User: The target is a stress-response A/B barrel domain-containing protein from Eurotiales.

Target sequence: MGIIHIVMIEFKAEVTTEQIEDVYSRHLALKDLCVRSDSKKPYITNQMAGKDISVENLSGGFTHIFIEEFDNIEDRNYYLKEDSAHAEFGKVVENLVKSAQVNDFIPGGI

Starting minibinder: NITEDDIPDFPKETREELIEILYRMLVIVRRLMRMFKKNSKIYKELKEIKKIIVELNRALLEQQKKEQ

Folding the sequences together gives this model.
Amino acid sequence: MGIIHIVMIEFKAEVTTEQIEDVYSRHLALKDLCVRSDSKKPYITNQMAGKDISVENLSGGFTHIFIEEFDNIEDRNYYLKEDSAHAEFGKVVENLVKSAQVNDFIPGGI
Amino acid sequence: NITEDDIPDFPKETREELIEILYRMLVIVRRLMRMFKKNSKIYKELKEIKKIIVELNRALLEQQKKEQ
Repeated sequence: MGIIHIVMIEFKAEVTTEQIEDVYSRHLALKDLCVRSDSKKPYITNQMAGKDISVENLSGGFTHIFIEEFDNIEDRNYYLKEDSAHAEFGKVVENLVKSAQVNDFIPGGI
Repeated sequence: NITEDDIPDFPKETREELIEILYRMLVIVRRLMRMFKKNSKIYKELKEIKKIIVELNRALLEQQKKEQ
């Protein structure tokens, strides 16, 4: 039973397709680069990302989705607060983002 | 395995440039790996190259973290 971390992004109008592809590639690289500092072991268990293809006009203006999965809350917290590869990714992306929404959940959690 | 202790303590700007270079190399290697079967000889060689790139990139990122 893991944690799903979902980031929905609307990029700034001037952001090009090439820049978005770079963000996608940088996001994929996190699976290799994100490791716990003491064990040096990767801790992102799954990830996926893509452009919204919904058709109901309910996307809230967000056009791209980026997802990470973690085994536990401690790994999710480390990712957000301590991981240097995540911090570097954030610096690159923050200048490209018009708006973002983040939702975390445990599958099956009510 | 390459750790932050195995590399010079680079100036901040140089370290940032190296991190970007290694990231770009990682993207290229990952792209090339997708072109070959996982049990092929060239895929296995690319995987070893990827390991080195990741270890170097991470070592530099850890040096960067210590400055903050």

All structures and changes in binding here are computed, not measured.

The first step makes two substitutions in the binder, Arg30Ala and Leu61His. What happens?

Advisor: The pair is inferior by the score, and the starting design remains the baseline. Arg30, on the binder's first helix, forms a salt bridge with target Asp32 and both packs against and hydrogen-bonds to target Leu28. Leu61, on the second helix, rests on target Ala85 and Glu88. With both replaced, no reliable complex emerges, and either loss could be responsible.

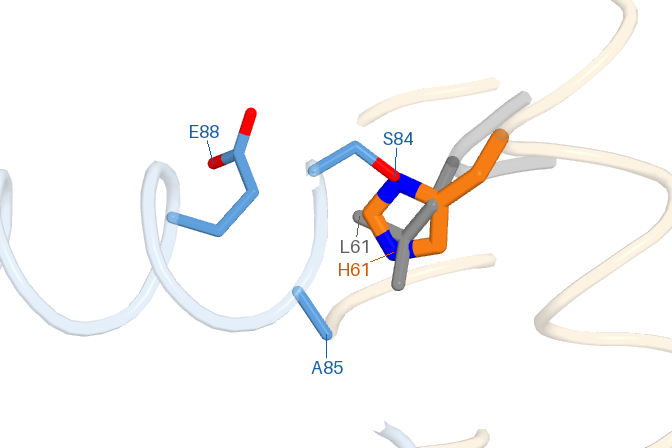
Leu61His beside target Ser84, Ala85 and Glu88, with the old side chain gray, the new one orange and target residues blue. Throughout, dashed lines are the polar contacts of just the one model drawn; the text follows the consensus of the predictions, so the two can differ.

User: What about Lys12Pro with Val27Ala?

Advisor: This design is far superior by the score and becomes the baseline. Position 12 makes no lasting target contact with either residue. On the first helix, Val27 presses against target Ser25, whereas alanine only grazes it. Binder Arg58 also gains a hydrogen bond to the backbone of target Asp32. The smaller side chain may let the helices settle better, though this step cannot separate the substitutions.

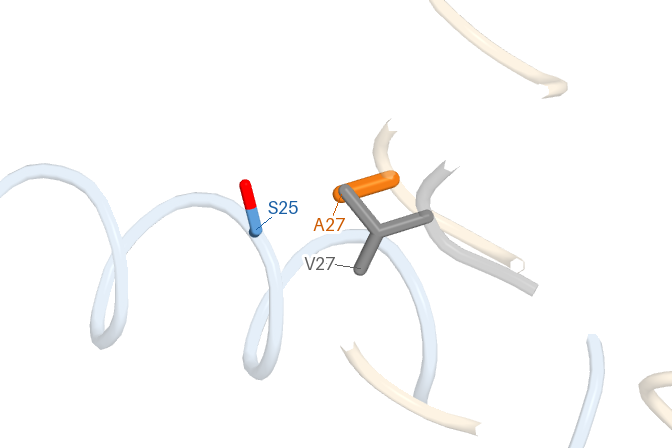
Val27Ala next to target Ser25.

User: And Arg30Gln alone?

Advisor: It is superior by the score and is carried forward. Glutamine gives up the salt bridge with target Asp32 but still packs against target Leu28, and it hydrogen-bonds to both the side chain and backbone of target Ser25. A shorter, neutral amide that can donate and accept hydrogen bonds seems to suit this spot better than arginine's charge.

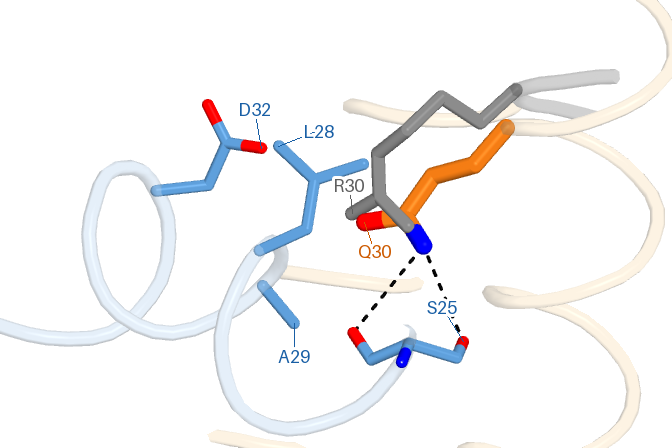
Arg30Gln among target Ser25, Leu28, Ala29 and Asp32.

User: How does Asn57Ser fare?

Advisor: By the score it is inferior, so Asn57 stays. This second-helix asparagine lies against target Leu33, which the shorter serine scarcely reaches. Other contacts rearrange too, but the simplest reading is that even a polar residue can supply useful packing on this leucine.

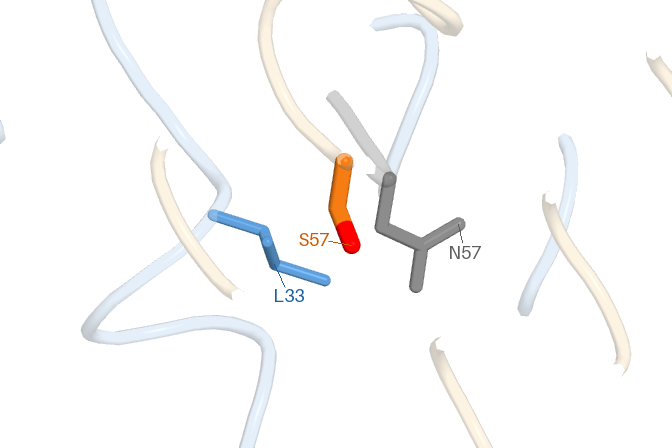
Asn57Ser beside target Leu33.

User: Next, Ala27Tyr with Gln30Glu?

Advisor: The result is far inferior by the score, with no dependable placement of the binder. Tyrosine puts a large ring where alanine just brushes target Ser25. Glutamate keeps the shape of Gln30 but cannot donate a hydrogen bond to a backbone oxygen, and it brings negative charge near target Asp32. Crowding, repulsion or both could be at work.

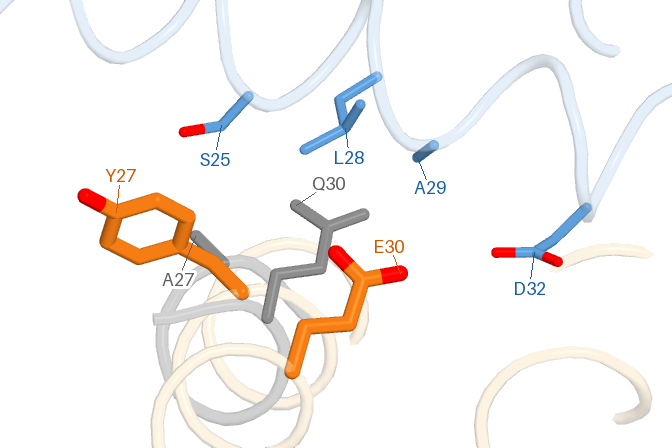
Gln30Glu and Ala27Tyr with target Ser25, Leu28, Ala29 and Asp32.

User: What do Leu26Ala and Gln30Arg do?

Advisor: They leave the design far inferior by the score. Binder Leu26, on the first helix, covers target Ala29, and Gln30 bonds to target Ser25. After the change, the complex cannot be modelled with confidence. The earlier baseline with Arg30 differs from this variant only at position 26 and does dock, which points to the missing leucine as the larger problem.

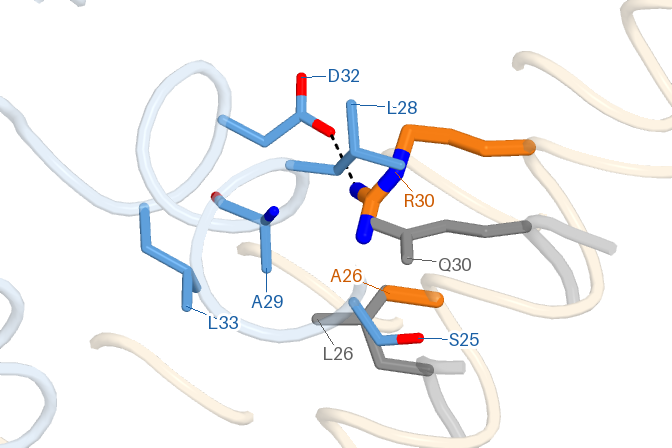
Gln30Arg and Leu26Ala near target Ser25, Leu28, Ala29, Asp32 and Leu33.

User: How about Glu20Asp plus Val54Thr?

Advisor: Far inferior by the score, and the binding mode becomes uncertain. Glu20, on the first helix, forms a salt bridge with target Arg26, while Val54, on the second, packs against target Asp32 and Leu33. Aspartate keeps the charge with less reach, and threonine swaps a methyl for a hydroxyl. Either might disrupt a close fit.

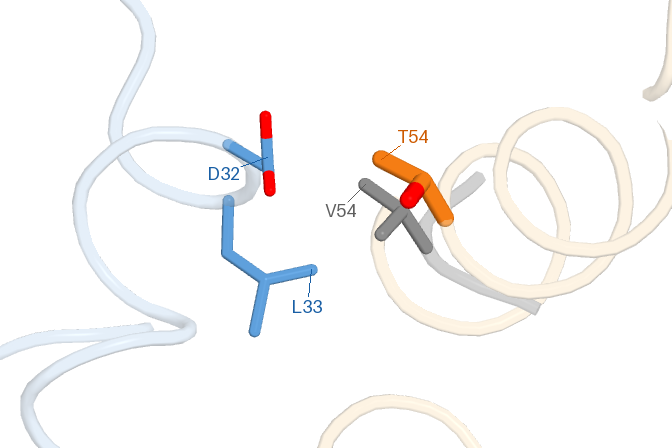
Val54Thr facing target Asp32 and Leu33.

User: And Arg34Lys with Glu67Gln?

Advisor: The score rates this pair superior, making it the new baseline. At position 34 on the first helix, arginine and lysine alike only skim target Leu28. Position 67, near the binder's C-terminus, has no consistent target contact before or after. Binder Gln30 gains packing on target Ala29, but the substituted residues' own contacts do not explain the improvement.

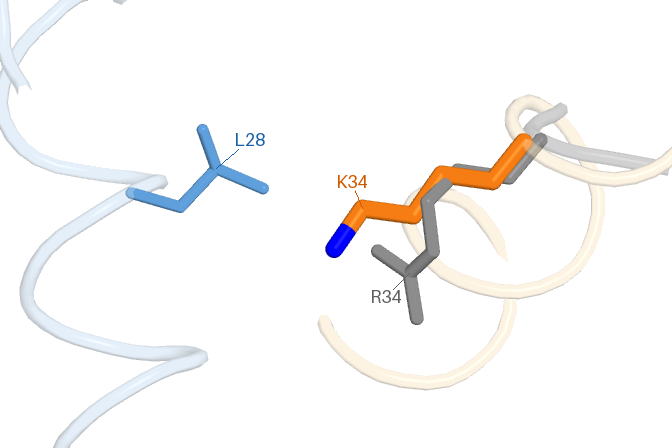
Arg34Lys near target Leu28.

User: What comes of Tyr23Phe?

Advisor: It is far inferior by the score. On the first helix, Tyr23 lies against target Arg26, Leu33 and Glu88, but phenylalanine retains only Arg26. Hydrogen bonds also disappear elsewhere, including those from binder Gln30 to target Ser25 and from binder Glu62 to target Ser84. The hydroxyl shows no hydrogen bond to the target in this baseline, so its value may lie in extending the ring's reach and steadying the binder.

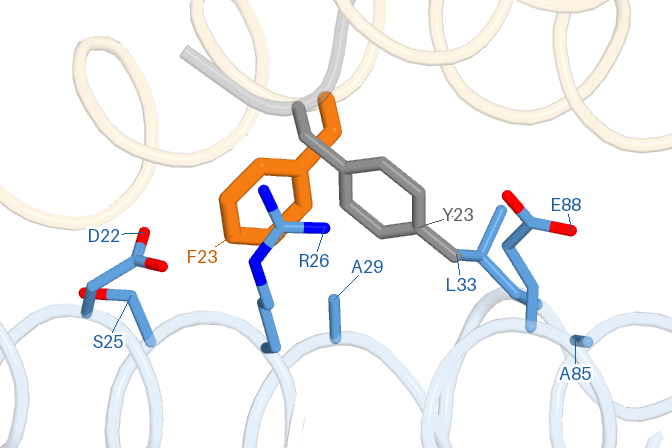
Tyr23Phe surrounded by target residues including Arg26, Leu33 and Glu88.

User: Now Lys50Asn with Arg58Leu?

Advisor: This variant is far inferior by the score and has no credible docked arrangement. Both positions are on the second helix. Lys50 makes a salt bridge with target Asp32, while Arg58 hydrogen-bonds to the backbone of target Asp32 and Leu33 and packs on the target's loop residue Val35. Asparagine lacks the charge and leucine's side chain cannot make those bonds, so two likely anchors go at once.

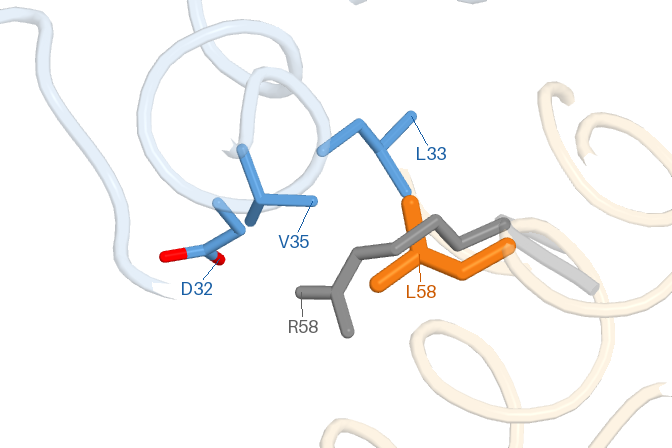
Arg58Leu beside target Asp32, Leu33 and Val35.

User: What about Arg58His with Leu61Val?

Advisor: By the score, that is far inferior. Histidine keeps the backbone bond to target Leu33 and packs on Leu33 and Val35, but loses the bond to target Asp32. Valine gives up leucine's packing on target Ala85 and Glu88 and only brushes Ser84. Both replacements seem too short, although their separate costs are unknown.

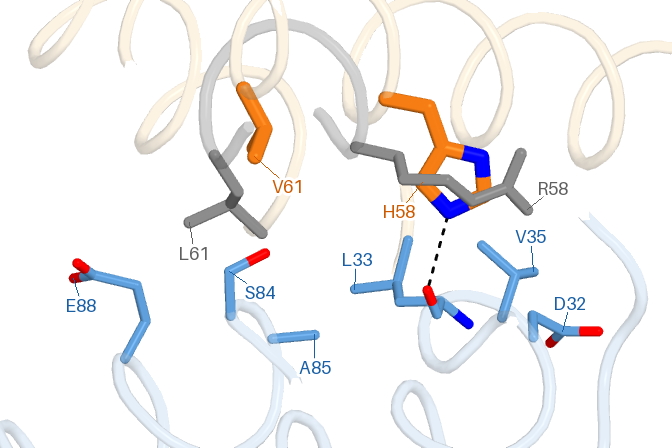
Arg58His and Leu61Val with target Asp32, Leu33, Val35, Ser84, Ala85 and Glu88.

User: And Lys50Tyr by itself?

Advisor: Tyrosine is inferior by the score. It still packs against target Asp32, but the salt bridge is gone, and binder Leu26 and Gln30 lose contact with target Ala29. This suggests that lysine's positive charge contributes something that packing alone does not replace.

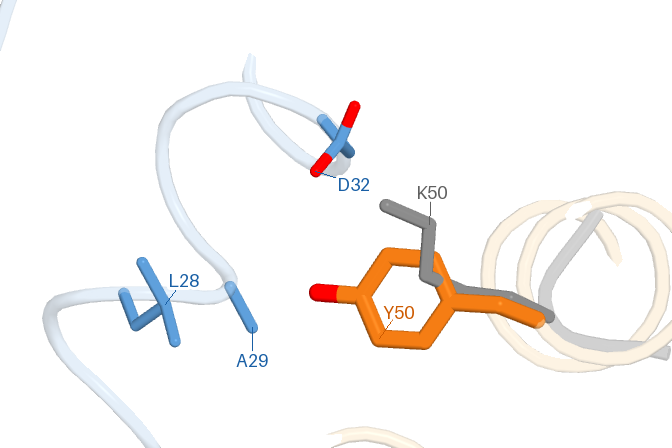
Lys50Tyr near target Leu28, Ala29 and Asp32.

User: How do Leu61Asn and Glu62Asp fare?

Advisor: Together they are far inferior by the score, and the binder's position is unresolved. Asparagine puts a polar group where Leu61 packs on target Ala85 and Glu88. Aspartate shortens the neighboring Glu62, which hydrogen-bonds to target Ser84. The second helix may lose its hold on this patch through either change.

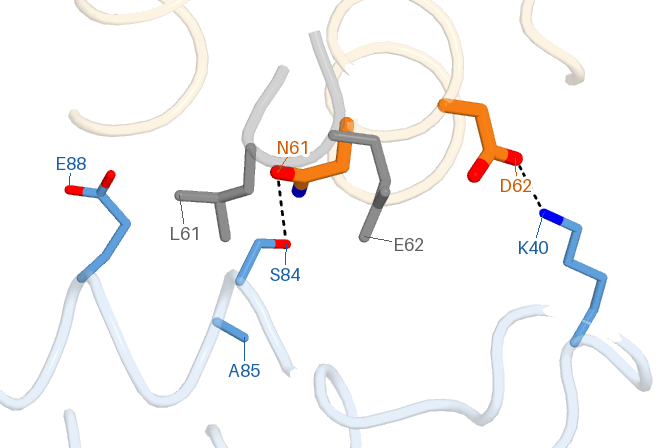
Leu61Asn and Glu62Asp with target Lys40, Ser84, Ala85 and Glu88.

User: What happens with Tyr23Asn and Gln30Lys?

Advisor: The design is far inferior by the score. Of tyrosine's three target partners, asparagine keeps only Arg26. Lysine trades glutamine's bonds to target Ser25 and Ala29 for a backbone bond to Leu28 and a salt bridge with Asp32. The whole binder shifts, and its Glu20 loses the salt bridge with target Arg26. The new charge pair apparently cannot make up for these losses.

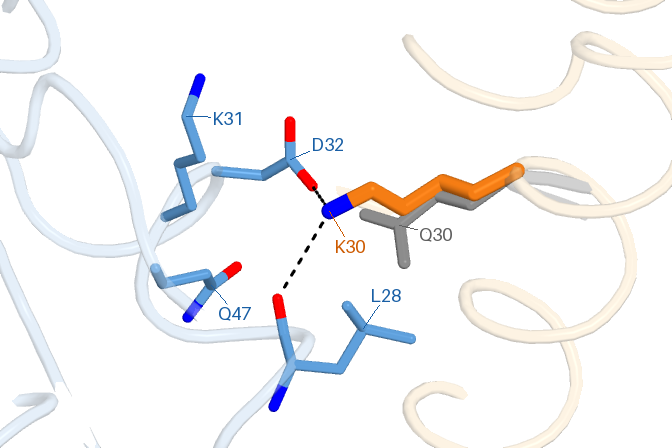
Gln30Lys near target Leu28, Lys31, Asp32 and Gln47, with the old binder overlaid on the new pose.

User: Next is Lys50Glu with Lys65Arg?

Advisor: The score places it far inferior, and no trustworthy complex forms. Glutamate at 50 would face target Asp32 with a like charge. Lys65, late in the second helix, forms a salt bridge and a backbone hydrogen bond with target Glu82 and packs on Ser84. Arginine preserves that positive charge, so the reversal at 50 is the likelier cause, though it is not tested alone.

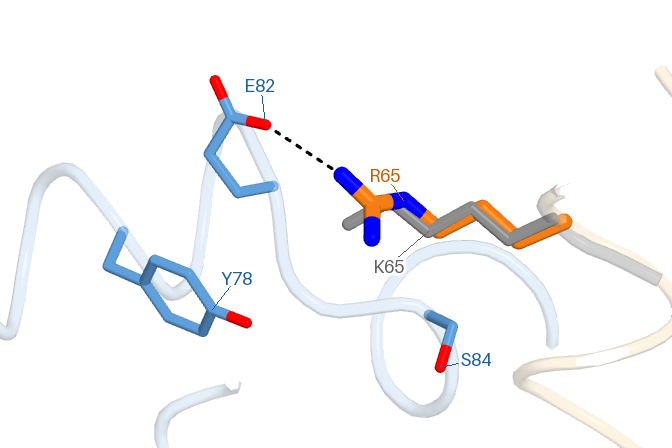
Lys65Arg beside target Tyr78, Glu82 and Ser84.

User: What does Ala27Val do?

Advisor: Restoring valine is far inferior by the score. It packs against target Ser25 again, but binder Gln30 loses both hydrogen bonds to that serine, and binder Tyr23 loses contact with target Glu88. The extra bulk seems to obstruct better interactions nearby. This also supports Val27Ala as a source of the earlier gain alongside Lys12Pro.

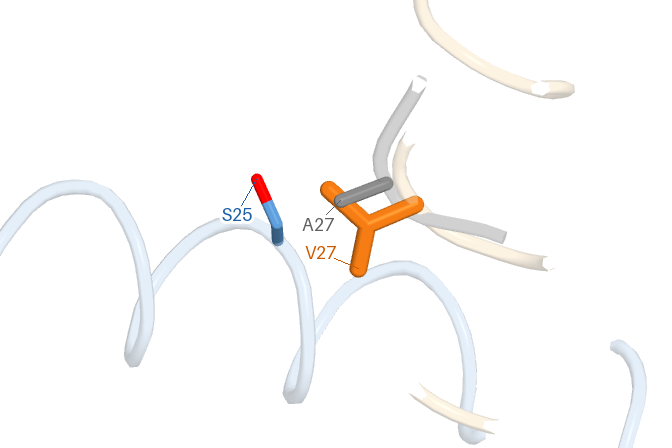
Ala27Val next to target Ser25.

User: And Gln30Ile with Glu62His?

Advisor: That combination is far inferior by the score, with no convincing fit to the target. Isoleucine's side chain cannot reproduce the hydrogen bonds of Gln30 to target Ser25 and Ala29. Histidine changes both shape and charge where Glu62 bonds to target Ser84. Each helix probably loses a polar contact.

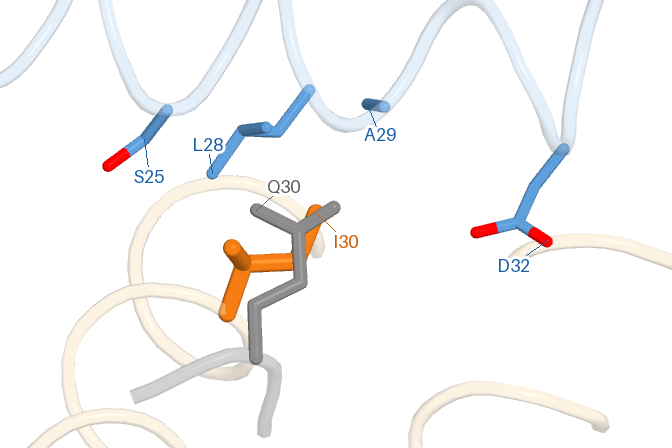
Gln30Ile among target Ser25, Leu28, Ala29 and Asp32.

User: What about Glu20Gln with Gln30Leu?

Advisor: It comes out far inferior by the score, and the docking is unreliable. Neutralizing Glu20 rules out its salt bridge with target Arg26. Leucine at 30 might still pack on target Leu28 and Ala29, but it offers nothing to bond with target Ser25. The two effects cannot be separated.

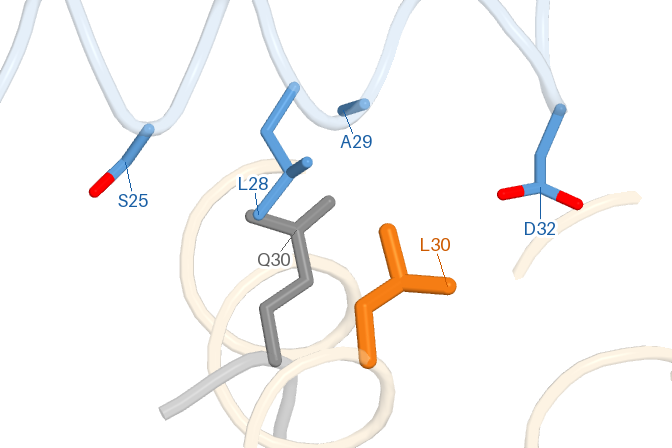
Gln30Leu with target Ser25, Leu28, Ala29 and Asp32.

User: Which design is best overall, and what does this target want?

Advisor: The best carries Lys12Pro, Val27Ala, Arg30Gln, Arg34Lys and Glu67Gln. It is far superior to the start by the score, and its interface is predicted with confidence.

Final sequence: NITEDDIPDFPPETREELIEILYRMLAIVQRLMKMFKKNSKIYKELKEIKKIIVELNRALLEQQKKQQ

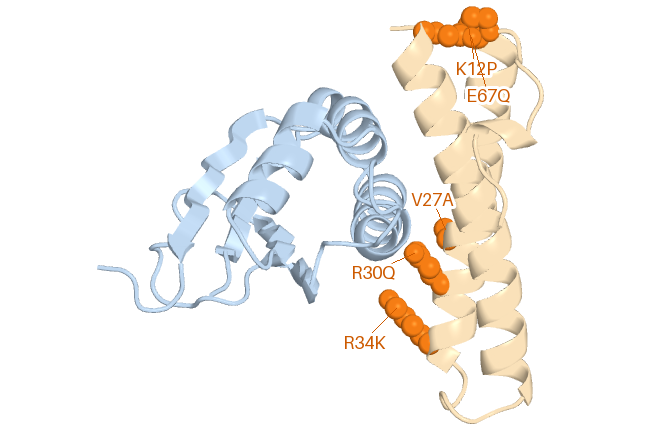
The final complex, with the target pale blue, the binder pale orange and side chains that differ from the start as orange spheres.

On the binder's first helix, the predictions favor tyrosine at 23 against target Arg26, Leu33 and Glu88, and leucine at 26 over target Ala29. They also favor a small alanine at 27, which appears to leave room for glutamine at 30 to hydrogen-bond with target Ser25.

On the second helix, they favor positively charged Lys50 opposite target Asp32, and Asn57 with enough length to reach target Leu33.

Other preferences are less certain because they rest on paired substitutions. These are binder Glu20 for target Arg26, nonpolar Val54 on target Leu33, and long Arg58 for the backbone of target Asp32 and Leu33. Binder Leu61, Glu62 and Lys65 cover the target patch from Glu82 to Glu88, helped by Gln64, which is never varied.

The predictions argue against bulk at binder position 27, removing the hydroxyl at 23, and shortening side chains that already reach the target. They also suggest avoiding negative charge near target Asp32 and nonpolar replacements for the hydrogen-bonding residues at binder positions 30 and 58.